# Designing a minibinder against KhpA

The target is the RNA-binding protein KhpA from the Terrabacteria group, possibly a single domain of it.

Target sequence: MGNFEALIQNLIQPLLSFPQELEVLNLGESDGFYTYCAKVSEADLGRVIGKNGHIAQAIRTILYAMASKEGVKVRLNIESK

Starting binder sequence: SEALRRNLINVIESVLRILFKDAPEGDIRAAQDFVRRLRASGLTIPEVLEEFRKFLRKMGVETDIVDKIRHPYSLLMQ

All structures and effects described here come from a structural model and are plausible predictions that no experiment has verified.

## Helix 1 and the loop before helix 4

In the N10Q mutant, predicted recognition of the target is poorer than in the parent, the best design so far. The binder's N10, in helix 1, lies against the target's own N10 and makes a backbone hydrogen bond with it. Glutamine keeps the amide but adds a methylene group, and the model can no longer place the binder reliably. The extra length may not suit so close an approach.

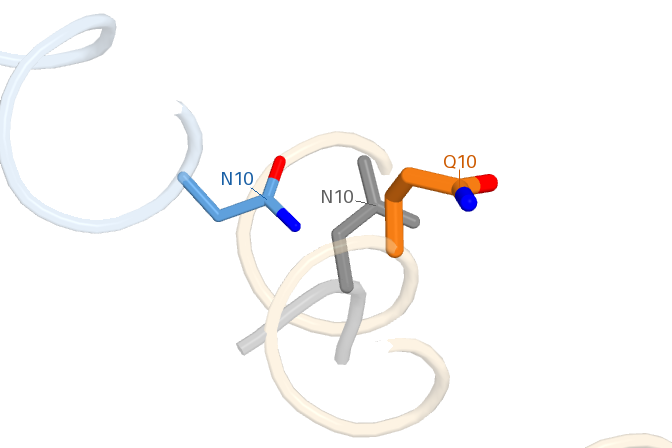
N10Q overlaid on the parent's pose beside target N10, with the old side chain gray, the new one orange and target residues blue. Each close-up shows one of several predicted models, with close polar atoms joined by dashes; the text counts only contacts that most of the models share.

Once I18F is introduced, the predicted interaction with the target weakens. The binder's I18, further along helix 1, nestles among target F4, L7, M66 and E70. Phenylalanine is also hydrophobic, yet the mutant has no dependable docking position. A rigid, flat ring probably fits this site less well than a compact, branched chain.

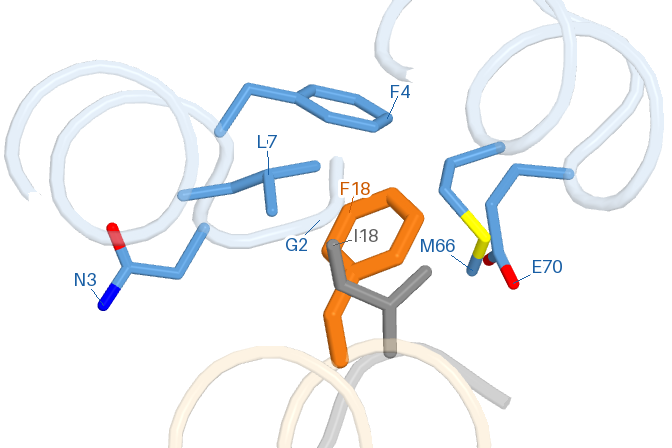
I18F overlaid on the parent's pose, with target G2, N3, F4, L7, M66 and E70.

For E62D, the predicted verdict is a large gain. This binder loop residue only grazes target K69, whether it is glutamate or aspartate, so its direct contact does not explain the result. The binder does shift on the target, and the shorter acidic side chain may act indirectly by changing how the loop positions helix 4. E62D is carried forward.

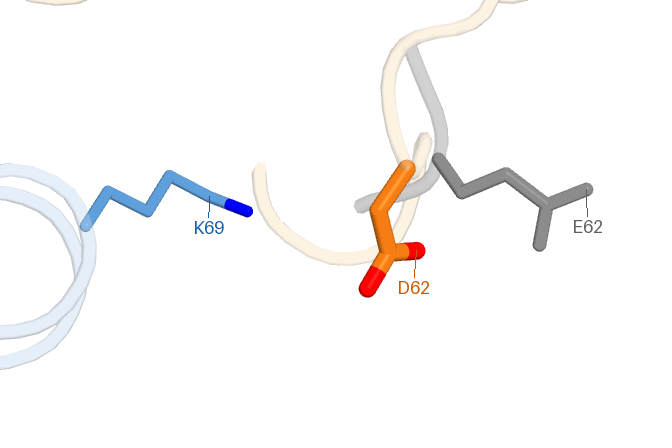
E62D in the binder, with target K69.

## Helix 4 and the middle of helix 1

Binding after K68W is predicted to be much worse than that of the parent. The binder's K68, in helix 4, rests on target T61 and A65. Tryptophan touches the same pair, but the backbone hydrogen bond between binder N10 and target N10 disappears. The bulky indole gains no new partner and may nudge the binder enough to disturb helix 1.

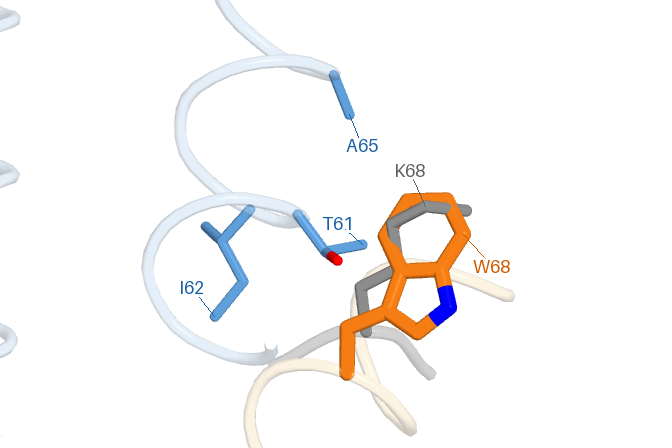
K68W in the binder, with target T61, I62 and A65.

Given I69L, predicted binding drops sharply. Both isoleucine and leucine at this helix 4 position contact target I62, but in the mutant the binder's P72 loses its own contact with I62. The two side chains are isomers that branch at different carbons, which suggests that the packing here depends on shape as well as hydrophobicity.

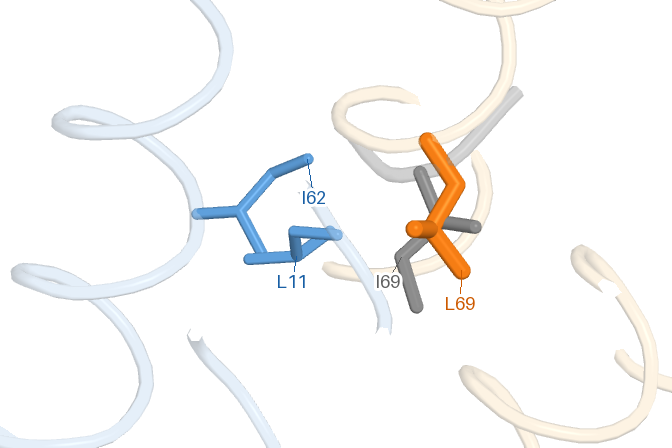
I69L in the binder, with target L11 and I62.

In the V11W mutant, modelled recognition of the target is far poorer than in the parent. The binder's V11 sits in helix 1 against target N10 and L11. With tryptophan in its place, the model finds no trustworthy arrangement of the two chains. A space that suits valine is probably too tight for a double ring.

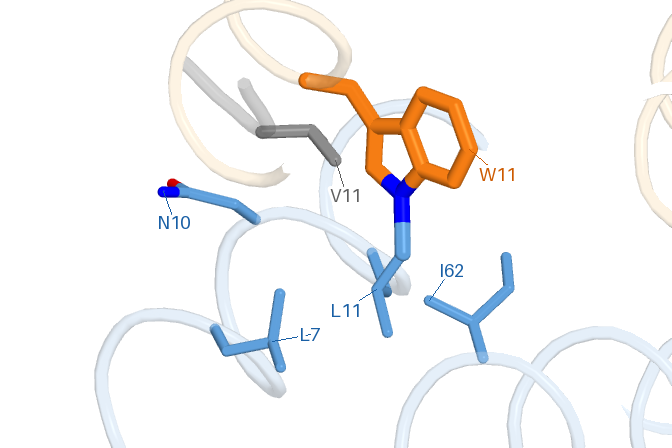
V11W in the binder, with target L7, N10, L11 and I62.

## The rim of the interface

Once K21H is introduced, the predicted interaction persists essentially unaltered. The binder's K21, in the loop after helix 1, forms a salt bridge with target E70. Histidine makes a hydrogen bond to E70 instead, and also leans on target M1 and hydrogen bonds to its backbone. The new contacts appear to compensate for the lost ion pair without surpassing it, and the parent keeps K21.

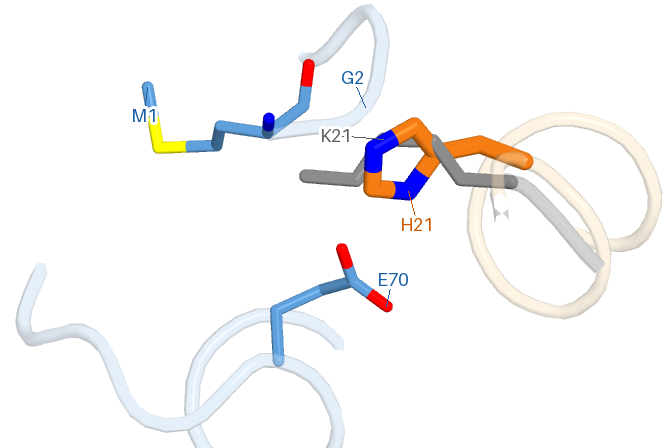
K21H in the binder, with target M1, G2 and E70.

For H71K, the computed verdict is a large loss. The binder's H71, in helix 4, just brushes target A58, and lysine makes no lasting contact with the target at all. So faint a contact hardly accounts for the size of the effect. A long, positively charged side chain may be unwelcome here, although the contacts do not establish this.

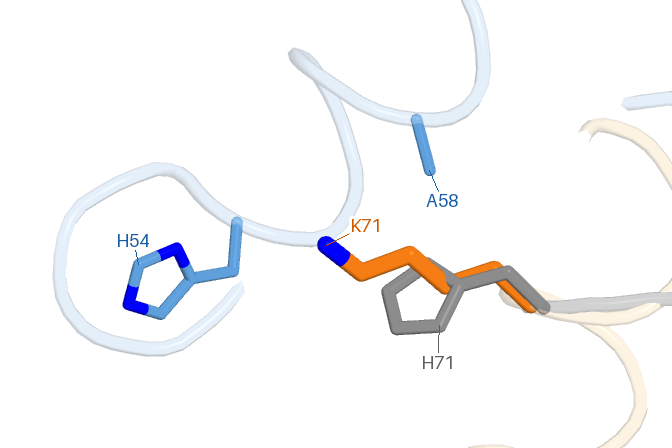
H71K in the binder, with target H54 and A58.

Binding after H71V is expected to be on par with that of the parent. Valine skims target A58 much as histidine does. The imidazole ring therefore seems dispensable, and the previous result probably reflects a drawback of lysine itself. With nothing gained, H71 stays.

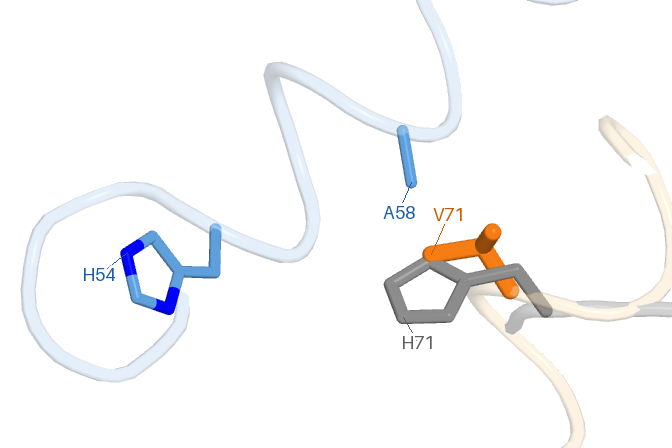
H71V in the binder, with target H54 and A58.

## The binding face of helix 1

Given I18M, modelled binding falls steeply. In the current parent, the binder's I18 touches target N3, F4, L7, M66 and E70. Methionine reaches target G2 but gives up E70, and the backbone hydrogen bond between the two N10 residues is lost. As with phenylalanine, hydrophobicity is not enough. The flexible, unbranched chain may seat helix 1 differently.

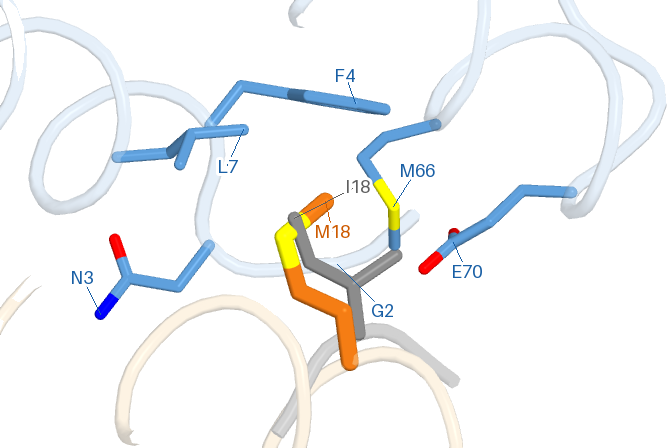
I18M in the binder, with target G2, N3, F4, L7, M66 and E70.

In the V15Y mutant, predicted recognition is much poorer than in the parent. The binder's V15, one helical turn from V11, lies against target M66. Tyrosine leaves the binder without a well-defined placement. Its ring is probably too large for this spot, and its hydroxyl would be costly to bury against a nonpolar surface.

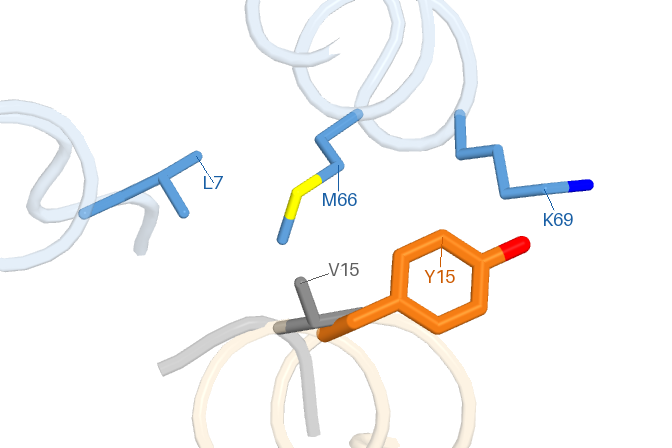
V15Y in the binder, with target L7, M66 and K69.

Once V11H is introduced, the computed interaction weakens greatly. Valine's fit against target N10 and L11 again gives way to an uncertain docking position. Histidine is smaller than tryptophan, but it is still a rigid ring larger than valine, and it brings polar atoms toward a leucine. Even a modest ring seems too much for this site.

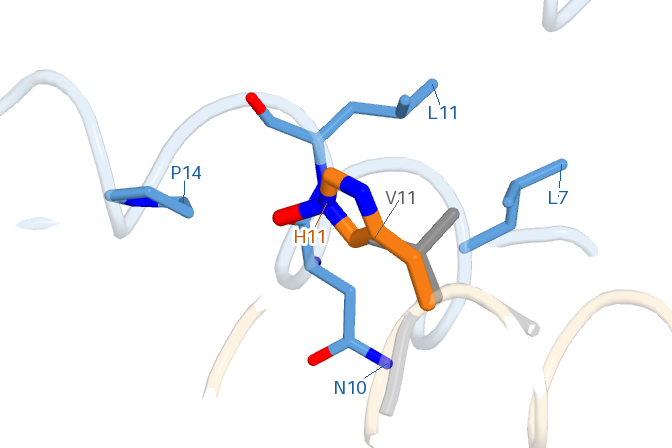
V11H in the binder, with target L7, N10, L11 and P14.

For N7W, the predicted verdict is a heavy loss. In the parent, the binder's N7, early in helix 1, hydrogen bonds to the backbone of target N10 and rests on target P14. The tryptophan mutant cannot be positioned with confidence. Aromatic rings often stack well on proline, but the indole may be too large to do so here.

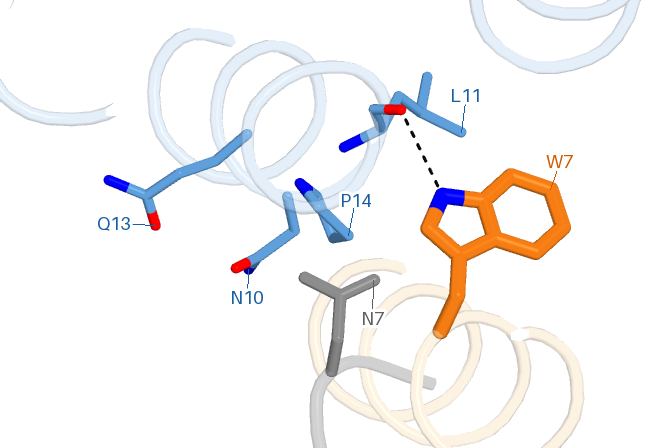
N7W in the binder, with target N10, L11, Q13 and P14.

Binding after A3R is predicted to be better than that of the parent. The binder's A3, near the start of helix 1, has no persistent target contact, and arginine reaches just far enough to graze target P14.

The other changes are in helix 4. Binder I65 gains contacts with target A65 and K69, and binder P72 with target T61, while binder K68 and L76 let go of target T61 and L15, respectively. The benefit may come from this resettling, since arginine's own contact explains little. A3R joins E62D in the parent.

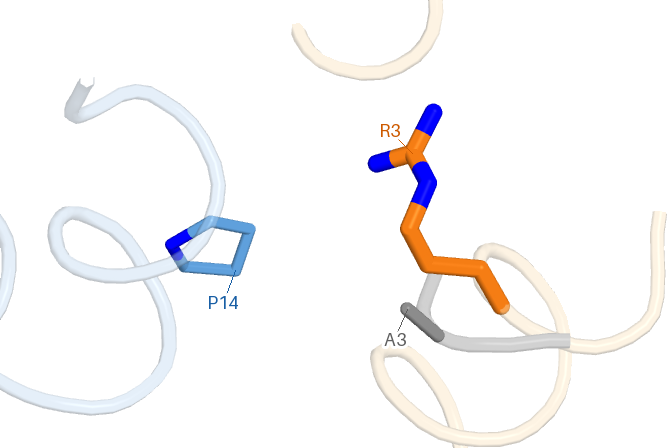
A3R in the binder, with target P14.

Given I18V, predicted binding drops markedly. Valine keeps isoleucine's branching but is one carbon shorter. It still touches target F4, M66 and E70, but no longer reaches N3 or L7. A larger, a more flexible and a smaller side chain have now all fared worse at binder position 18, which points to a site closely matched to isoleucine.

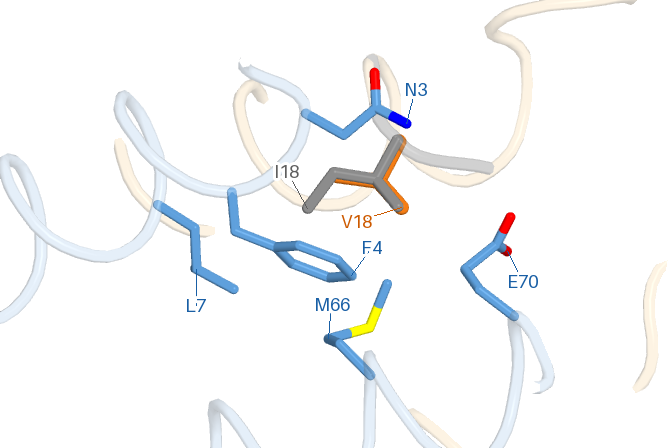
I18V in the binder, with target N3, F4, L7, M66 and E70.

## Both helices around target L11

In the P72F mutant, predicted recognition of the target is improved over the parent. The binder's P72, in helix 4, contacts target A58, T61 and I62. Phenylalanine keeps A58 and I62, releases T61 and extends to L11 and I59. The ring appears to fill hydrophobic space between two target helices that proline cannot reach. Replacing proline also restores a backbone NH, which may steady the helix.

The neighbors adjust as well. Binder I65 trades target A65 and K69 for I62, binder K68 regains target T61, binder L75 meets target I55, and binder Y73 leaves target L11. P72F is carried forward.

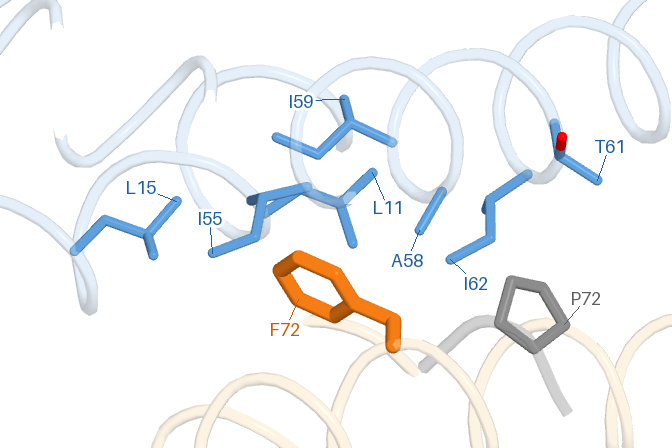
P72F in the binder, with target L11, L15, I55, A58, I59, T61 and I62.

Once N7F is introduced, the modelled interaction remains about the same. Phenylalanine gives up the hydrogen bond to the backbone of target N10 and lies against target Q13 and P14. Meanwhile, binder R3 settles onto P14 and hydrogen bonds to its backbone. These gains plausibly offset the loss. The contrast with N7W suggests that one ring fits where two do not, although the two mutants have different parents. N7 is retained.

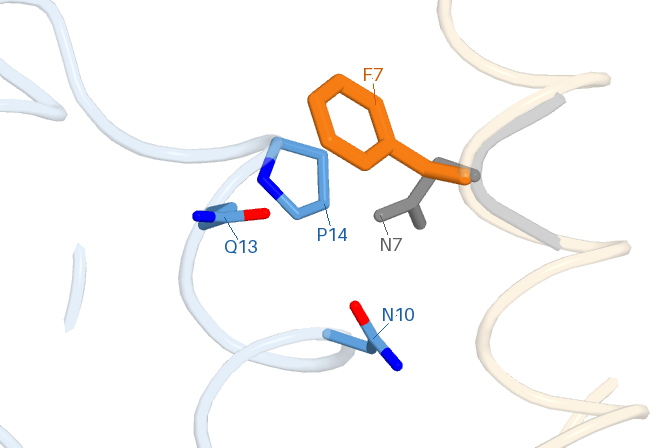
N7F in the binder, with target N10, Q13 and P14.

For V11Y, the computed verdict is a large loss. Tyrosine keeps valine's contacts with target N10 and L11 and adds L7 and I62, so a wider reach does not guarantee a better design. Since tryptophan and histidine also fare badly at binder position 11, crowding by a ring is the likeliest common cause.

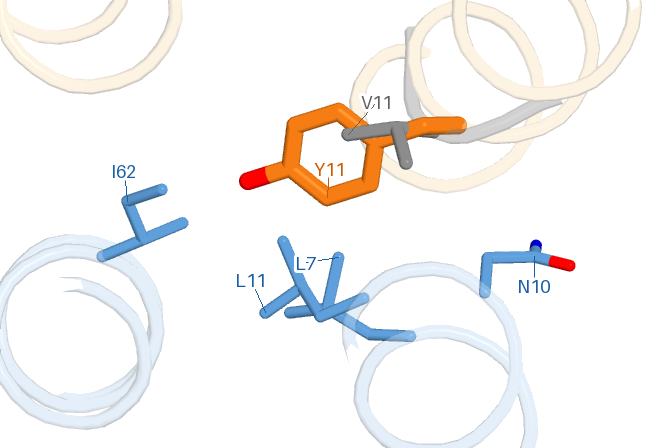
V11Y in the binder, with target L7, N10, L11 and I62.

## The complete interface

The best design overall is E62D+A3R+P72F. It is predicted to bind far better than the starting design, and the model is confident in its interface.

Final binder sequence: SERLRRNLINVIESVLRILFKDAPEGDIRAAQDFVRRLRASGLTIPEVLEEFRKFLRKMGVDTDIVDKIRHFYSLLMQ

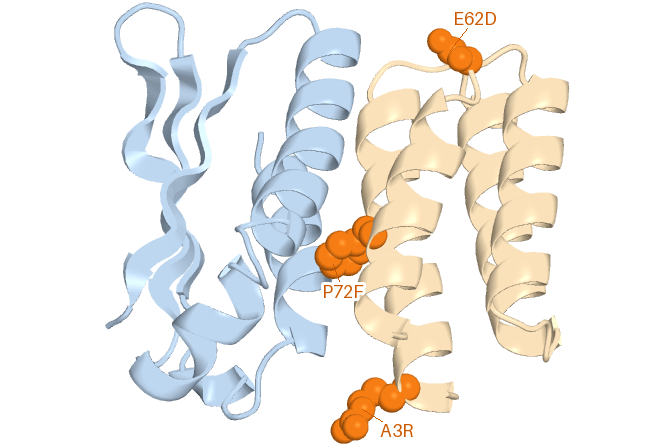
The whole final complex, with the target pale blue, the binder pale orange and the side chains that differ from the start as orange spheres.

Against KhpA, the predictions favor two binder helices laid on a largely hydrophobic, helical surface. Helix 1 needs compact, branched side chains: V11 against target N10 and L11, V15 against target M66, and I18 among target N3, F4, L7, M66 and E70. The short amide of binder N10 is preferred to glutamine. Binder S14 on target L7 and binder L19 on target M66 and K69 complete this face, though neither is varied here.

On helix 4, the predictions favor I69 against target I62, K68 across target T61 and A65, and phenylalanine at position 72, reaching target L11, A58, I59 and I62. Binder I65, L75 and L76 add untested nonpolar contacts on either side. At the edges, D62 and R3 help, probably indirectly, while the binder tolerates asparagine or phenylalanine at 7, lysine or histidine at 21, and histidine or valine at 71.

The changes to avoid, according to the model, are rings at binder positions 11 and 15, tryptophan at 7 or 68, lysine at 71, and even conservative replacements of I18 or I69.